Side-chain variants of an antibody Fv against a bacterial nucleotidyltransferase domain protein

The target, a bacterial nucleotidyltransferase domain protein, has the sequence: MEFGLKRIDLEYIIKTIEKFPEIEKAIIFGSRAKGNYKPGSDIDIAIYGEKINFDIVSKLHSNLEEKGPMPYFFDVVDVTHINHKELKEHIERVGKIIYSRIG

The binder is an antibody Fv whose starting sequence is: VH: EVQLVQSGAEVKKPGASVKVSCKASGYTFADYYIHWVRQAPGQGLEWIGGIFPEYGLTFYRRKFQGRVTMTADTSTSTVYMELSSLRSEDTAVYYCARDYEGEKPGFAYWGQGTLVTVSS VL: DVQVTQSPSSLSASVGDRVTITCRSSQSDGGYIGFTTQSWYLHKPGKAPQLLIYEASNRASGVPDRFSGSGSGTDFTLTISSLQPEDFATYYCQQSGLGTSTFGQGTKVEIK

The predicted pose of the binder on its target:
């Protein structure tokens, strides 16, 4: 179990991200990437892409948390367009790539 | 005991479609991927794709994307693989297979195989 | 897509021989490598494939201890310590990742 998640749950997350052509790369960060998570820890996902906007972030979040089969809370961050130096540095330091768009 | 029983052999013409069934028993059907693997005459094993029935989640090898559809019927514990726009090179034995134990991938349980012959 | 190459493509051997088959996989662009896993299969004509080794080195239930797997990353080896008559078959390695799987081209082990 990577990130304290079942293989099927990670595969669902990746398949859901894949539906959004605007997303070029996705990274798990936070406690699940560091390995110090608790069973109920949020799933923190950073997404990258020049065409990502708030609507894309909101739709991805809803598809993962509200429409998905998983019992987790998600935090979805648009790293390409966010102005938060410390968060960007954290993601670079501890994040693990889970998705890159082929092409 | 885990068993996967497939439908019988098919003979098809180029351009047609084929739908092969795989009926599972001896385990909780919804909790495991069922994969499809084929072997054409004189060729090796080729993974086509898989389906996780509980989520309805499918993954297909890129070369089959657009021609293959996998579905699951939980009421009958049956997975279907439909391959469309058949060509002669699709002649093969098609197997369904289940993973070993949840988080431990490895196809431990296999159906008996279904011969699909595509000829004019 | 991950590419998986076995070596050799075929070999001739006698009962009692030690047989070694290697498997090399490419790393795919994208995806998390930590979820990749490697397996070995035996396949005879007219029968379904049989899982021999999962997670690179674990023998599946009922597989004799003459079969062993080793390796990590992109390079893996199947060893048959003393070939038996029932071991003449084609062997496949398989690399699986998140939502993907690829078989090697196969290694045919024939009686000499």
């Amino acid at each position: 179990m990577e990130f304290g998640l079942k293989r099927i749950d990670l595969e669902y997350i990746i398949k859901t991200i894949e539906k959004f052509p605007e997303i070029e790369k996705a990274i798990i960060f936070g406690s699940r990437a560091k390995g110090n998570y608790k069973p109920g820890s949020d799933i923190d996902i950073a997404i990258y892409g020049e065409k990502i906007n708030f609507d894309i972030v909101s739709k991805l979040h809803s598809n993962l948390e509200e429409k998905g089969p998983m019992p987790y809370f998600f935090d979805v961050v648009d790293v390409t367009h966010i102005n938060h130096k410390e968060l960007k540095e954290h993601i670079e330091r501890v994040g693990k790539i889970i998705y890159s768009r082929i092409g | 005991e885990v068993q996967l029983v497939q439908s019988g052999a098919e003979v098809k013409k180029p351009g047609a479609s084929v739908k092969v069934s795989c009926k599972a028993s001896g385990y909780t059907f919804a909790d495991y991927y069922i994969h499809w693997v084929r072997q054409a005459p004189g060729q090796g094993l080729e993974w086509i794709g898989g389906i996780f029935p509980e989520y309805g989640l499918t993954f297909y090898r890129r070369k089959f994307q657009g021609r293959v559809t996998m579905t699951a019927d939980t009421s009958t514990s049956t997975v279907y693989m439909e391959l469309s726009s058949l060509r002669s090179e699709d002649t093969a034995v098609y197997y369904c297979a289940r993973d070993y134990e949840g988080e431990k991938p490895g196809f431990a349980y296999w159906g008996q195989g279904t011969l699909v012959t595509v000829s004019s | 897509d991950v590419q998986v190459t076995q070596s050799p493509s075929s070999l001739s051997a006698s009962v009692g021989d030690r047989v070694t088959i290697t498997c090399r996989s490419s790393q795919s662009d994208g995806g998390y490598i930590g979820f990749t896993t490697q397996s070995w299969y035996l396949h005879k004509p007219g029968k379904a494939p049989q899982l021999l080794i999962y997670e690179a080195s674990n023998r599946a239930s009922g597989v004799p201890d003459r079969f062993s797997g080793s390796g990590s990353g992109t390079d893996f080896t199947l060893t048959i310590s003393s070939l038996q008559p029932e071991d003449f078959a084609t062997y496949y390695c398989q690399q699986s990742g998140l939502g993907t799987s690829t078989f090697g081209q196969g290694t045919k082990v024939e009686i000499k």

Binder residues are marked HC (heavy chain) or LC (light chain), and unmarked residues belong to the target. Numbering is sequential along each chain and follows no antibody scheme. All structures and binding effects described here are computed, and none is measured.

The site centres on a helical stretch from Arg7 to Glu18, flanked by the N-terminal loop and a strand from Ile97 to Ser100. In the starting model, CDR-H1 and CDR-H2 cover Ile8, Glu11, Tyr12 and Lys15, while CDR-H3 meets Lys6 and Arg7. CDR-L3 lies against Arg7 and Glu11, and CDR-L1 reaches Glu2, Leu10 and Ile98. Each mutant is built on and compared with the best design so far, called the template.

The first mutant, HC F52I/P105G, replaces a CDR-H2 phenylalanine resting on Ile8 and a CDR-H3 proline resting on Arg7. Following these swaps, the target is predicted to be bound far worse than by the template. No reliable pose emerges, so contacts cannot explain the result. Losing an aromatic surface and loosening a loop are both plausible costs.

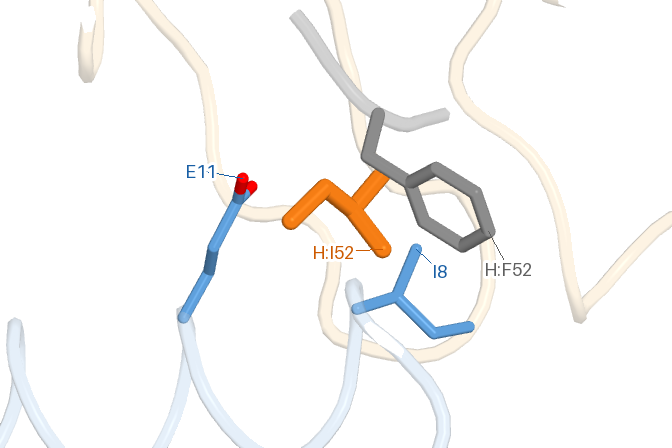
The HC F52I swap beside Ile8 and Glu11, with the old side chain in gray, the new one in orange and target residues in blue. These views use one predicted model apiece and draw its polar contacts as dashes; the text counts only contacts that most of the models share.

In HC Y33T/G102P, the outgoing CDR-H1 tyrosine contacts Ile8 and hydrogen-bonds to Glu11, while the CDR-H3 glycine only grazes Arg7. The pair is predicted to be beneficial for binding and becomes the template. The threonine merely brushes Ile8, as the proline does Arg7. Elsewhere, the backbones of LC Phe35 and LC Gly97 gain hydrogen bonds to Arg7, while HC Asp99 loses its salt bridge to Arg7 and HC Thr58 its backbone bond to Lys15. Proline may stiffen CDR-H3 in a useful shape, although the two swaps are not tested separately.

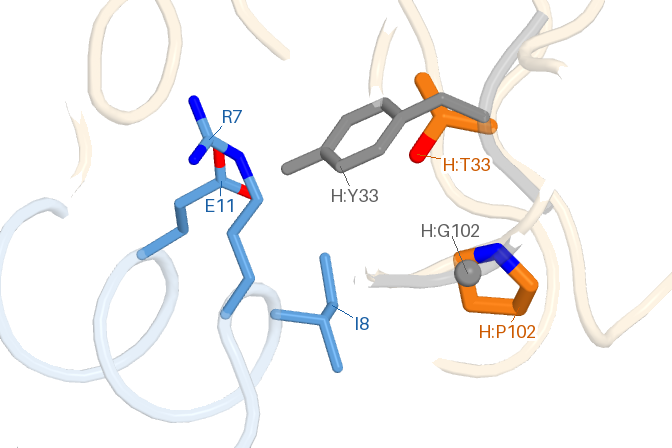
HC Y33T/G102P with target residues Arg7, Ile8 and Glu11.

HC P105E/LC Y32R alters the proline lying against Arg7 and a CDR-L1 tyrosine that now contacts Glu2, Phe3 and Lys96, with a hydrogen bond to Glu2. The computed binding outcome is a loss, and the template stands. HC Glu105 forms a salt bridge with Arg7 but sits close to Glu11, and LC Arg32 trades the tyrosine's partners for Ile14. Repulsion between the glutamates, or the missing tyrosine contacts, may outweigh the new bridge.

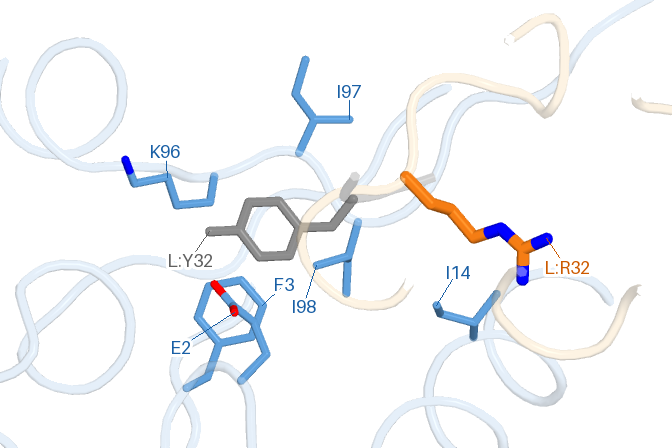
LC Y32R with target residues Glu2, Phe3, Ile14 and Lys96 to Ile98.

HC L57Y/LC G97S changes a CDR-H2 leucine that spans Glu11, Tyr12 and Lys15, and a CDR-L3 glycine whose backbone hydrogen-bonds to Arg7. Due to these swaps, the modelled interaction is severely undermined. HC Tyr57 contacts Ile8 and Tyr12, and LC Ser97 has no stable partner. Nearby, HC Tyr55 leaves Tyr12 for Met70, and HC Phe59 loses Lys15. The larger ring may disturb its CDR-H2 neighbours, though the serine could also contribute.

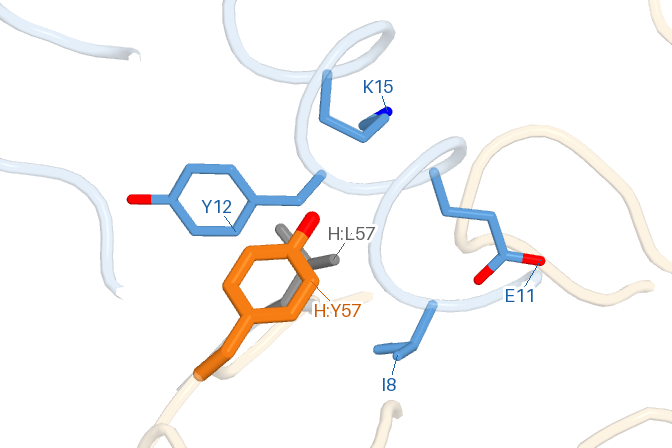
HC L57Y among target residues Ile8, Glu11, Tyr12 and Lys15.

HC L57V shortens the same leucine over Glu11, Tyr12 and Lys15. Predicted binding stays about level, and the template keeps leucine. Valine reaches only Tyr12, but HC Thr58 recovers its backbone bond to Lys15 and HC Tyr55 picks up Met70. These adjustments may compensate for the smaller side chain.

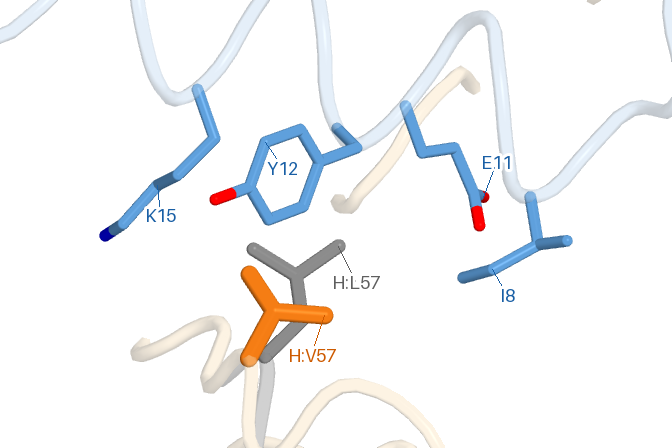
HC L57V among target residues Ile8, Glu11, Tyr12 and Lys15.

LC F35P removes a CDR-L1 phenylalanine that contacts Glu2, Arg7 and Leu10 and bonds to Arg7 through its backbone. Following this swap, the target is expected to be bound better, and the mutant becomes the template. Proline retains only the Glu2 contact, and LC Leu98 loses Ile14. However, two hydrogen bonds form between backbones, joining LC Gly31 to Ser100 and LC Ile33 to Ile98. Proline probably favours a loop shape that pairs with the target strand, which appears to be worth more than the ring's contacts.

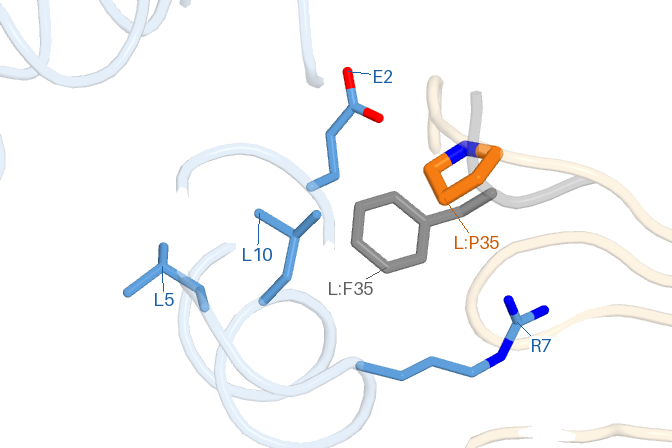
LC F35P with target residues Glu2, Leu5, Arg7 and Leu10.

LC I33Y acts within this pairing, where the isoleucine lies along Ile97, Ile98 and Tyr99. The swap is predicted to be roughly neutral for binding and is not retained. Tyrosine preserves those contacts and the backbone bond to Ile98, and adds a hydrogen bond to Ser100. That bond may yield little because both partners could otherwise bond to water.

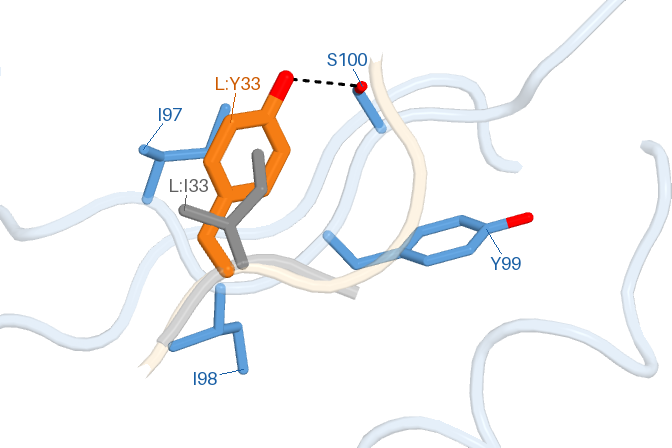
LC I33Y beside target residues Ile97 to Ser100.

In LC Y32D/S96W, the outgoing tyrosine now lies against Ile14, Lys15, Glu18 and Tyr99 and hydrogen-bonds to Glu18, while the CDR-L3 serine scarcely reaches Arg7. Relative to the template, the predicted binding outcome is a large loss. The pose shifts, both backbone bonds to the strand disappear, and HC Leu57 loses Glu11. LC Asp32 bonds to the Ile97 backbone, and LC Trp96 still only skims Arg7. Aspartate is probably a poor substitute for a ring beside acidic Glu18, but the bulk of tryptophan could also drive the shift.

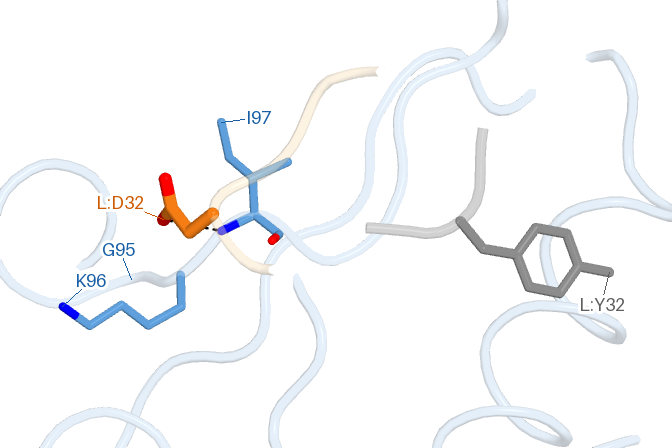
LC Y32D near target residues Gly95, Lys96 and Ile97, with the old binder laid onto the new pose.

LC I33A trims the isoleucine along Ile97, Ile98 and Tyr99 to a methyl side chain. The modelled interaction is essentially undisturbed, and the template is unchanged. Alanine keeps all three neighbours and the backbone bond, although HC Tyr55 loses Tyr12 and LC Gly97 loses its bond to Arg7. Together with the tyrosine variant, this suggests that the position works mainly through its backbone.

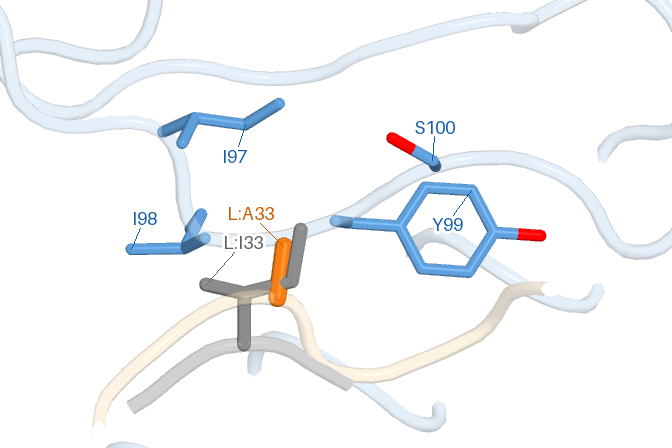
LC I33A beside target residues Ile97 to Ser100.

HC E103R reverses the charge of a CDR-H3 glutamate that sits against Lys6 and Arg7 and hydrogen-bonds to the Arg7 backbone. Predicted binding goes down sharply. With no dependable pose, the reason must be inferred from the template. Arginine would face two basic residues, and its side chain cannot replace glutamate as a hydrogen-bond acceptor.

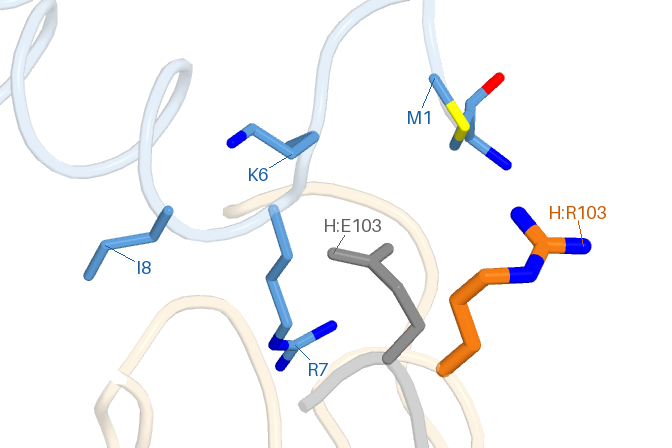
HC E103R near target residues Met1, Lys6, Arg7 and Ile8, with the mutant laid onto the template's pose.

LC G97W places a large ring on the glycine whose backbone bonds to Arg7. Following this swap, the target is predicted to be bound about as well as by the template, which keeps glycine. Tryptophan makes no lasting target contact, so the bond seems dispensable. This tolerance also hints that HC L57Y was the costlier partner of LC G97S, albeit on an earlier template.

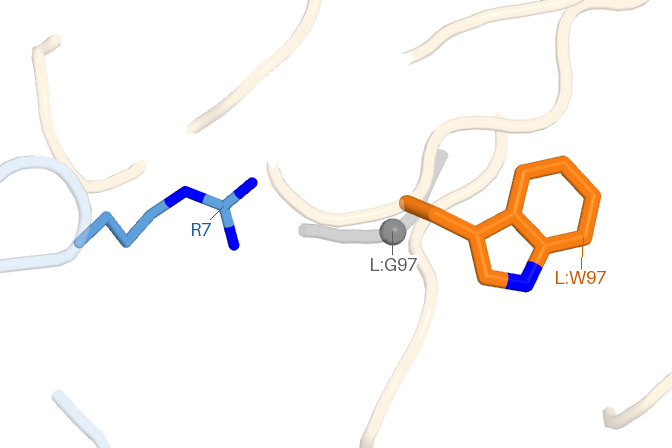
LC G97W with target residue Arg7.

HC T33Y/E54G restores the starting CDR-H1 tyrosine and removes a CDR-H2 glutamate. Neither outgoing residue touches the target consistently. The pair is predicted to be beneficial for binding and is carried forward. HC Tyr33 again contacts Ile8 and Glu11 and hydrogen-bonds to the latter, HC Gly54 has no stable contact, and LC Leu98 loses Arg7. The tyrosine offers the visible explanation, but glycine might relax the loop or relieve repulsion from acidic target residues. The earlier gain with HC Y33T/G102P may therefore have come despite the threonine.

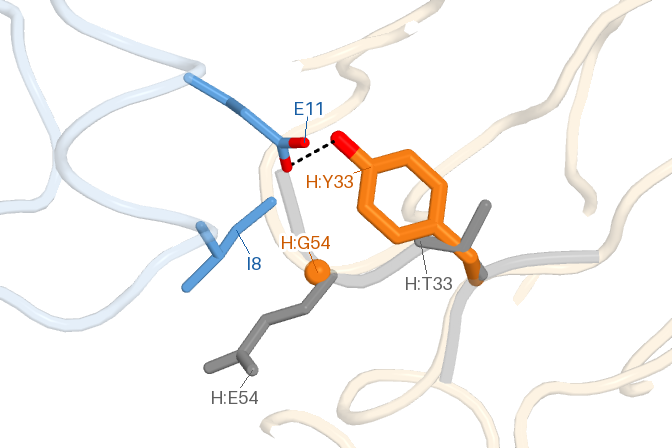
HC T33Y/E54G with target residues Ile8 and Glu11.

LC G31R/I33Q changes both strand-pairing residues, the glycine bonded to Ser100 and the isoleucine lying on Ile97 and Ile98. Against the new template, the computed binding outcome is a loss. Both backbone bonds survive and LC Arg31 adds a salt bridge to Glu18, while framework residue HC Arg62 loses Ile102. The contacts do not clearly explain this result, though burying polar glutamine against two isoleucines may carry a cost.

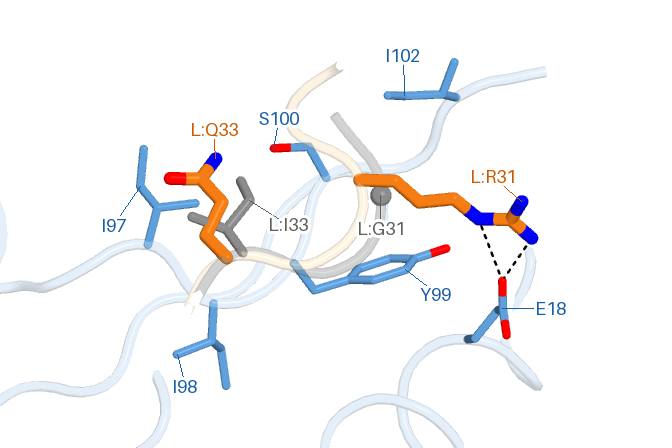
LC G31R/I33Q with target residues Glu18, Ile97 to Ser100 and Ile102.

HC F52W/L57W enlarges the phenylalanine on Ile8 and the leucine across Glu11, Tyr12 and Lys15. Due to these swaps, the predicted interaction is strongly undermined. Both tryptophans keep the old partners, and HC Trp57 adds Ile8. HC Glu103 and LC Pro35 also gain contacts, but HC Tyr33 loses Ile8, and HC Tyr55 loses Tyr12 and its hydrogen bond to Asp9. As with HC L57Y, added bulk around Ile8 seems to displace neighbouring rings.

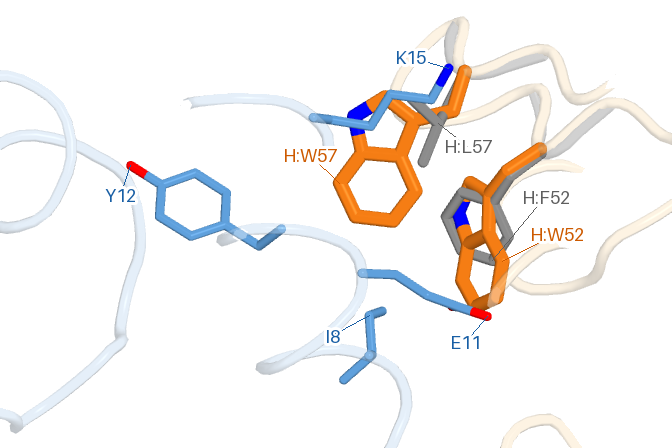
HC F52W/L57W near target residues Ile8, Glu11, Tyr12 and Lys15, with the old binder laid onto the new pose.

HC F52I/E103S replaces the ring on Ile8 and the glutamate against Lys6 and Arg7. Computed binding goes down steeply. HC Ile52 still meets Ile8, but HC Ser103 only brushes Arg7 and Ile8, and HC Tyr55 again loses Asp9 and Tyr12. Given HC E103R, the missing carboxylate is a likely cause, although HC F52I accompanies a large predicted loss both times it appears.

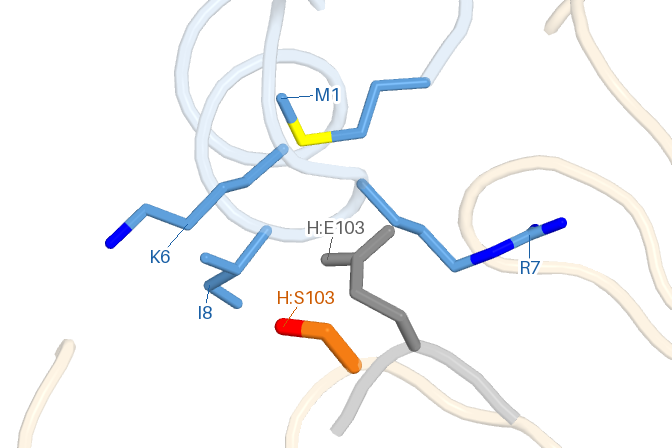
HC E103S with target residues Met1, Lys6, Arg7 and Ile8.

The best design overall differs from the start by HC E54G/G102P and LC F35P. Its interface is modelled with confidence, and it is predicted to bind far better than the starting Fv.

Its sequence is: VH: EVQLVQSGAEVKKPGASVKVSCKASGYTFADYYIHWVRQAPGQGLEWIGGIFPGYGLTFYRRKFQGRVTMTADTSTSTVYMELSSLRSEDTAVYYCARDYEPEKPGFAYWGQGTLVTVSS VL: DVQVTQSPSSLSASVGDRVTITCRSSQSDGGYIGPTTQSWYLHKPGKAPQLLIYEASNRASGVPDRFSGSGSGTDFTLTISSLQPEDFATYYCQQSGLGTSTFGQGTKVEIK

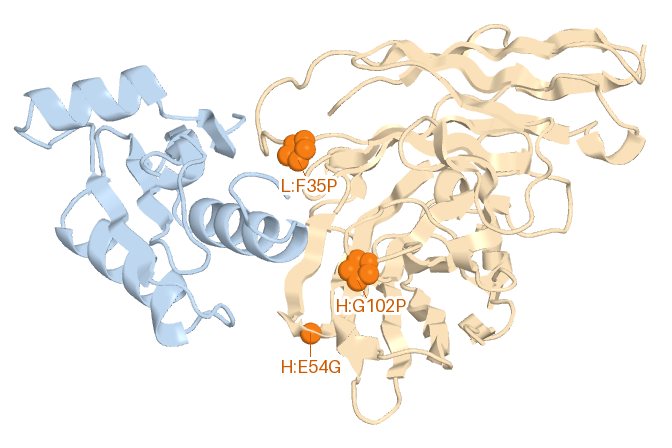
The whole final complex, with the target in pale blue, the binder in pale orange and side chains that differ from the start as orange spheres.

For this target, the predictions favour a binder that grips the helix and pairs with the adjacent strand. On the helix, they favour glutamate at HC 103 facing Lys6 and Arg7, and an aromatic cluster of HC Tyr33, HC Phe52 and HC Tyr55 around Ile8, although no single swap isolates those rings. HC 57 suits a modest aliphatic side chain, either leucine or valine. At the strand, they favour proline at LC 35, which appears to position the backbones of LC 31 and LC 33, with LC Tyr32 lying against Ile14, Glu18 and Tyr99. HC Pro102 and HC Gly54 belong to favourable pairs and may act through loop shape.

LC 33 accepts alanine, isoleucine or tyrosine, and LC 97 tolerates even tryptophan. The clearest change to avoid is a positive charge at HC 103. Paired swaps also argue against replacing HC Phe52, HC Pro105 or LC Tyr32, and against large rings at HC 57. Neither mutant that adds a salt bridge improves predicted binding, so the models favour preserving the existing fit and loop geometry over adding charged contacts.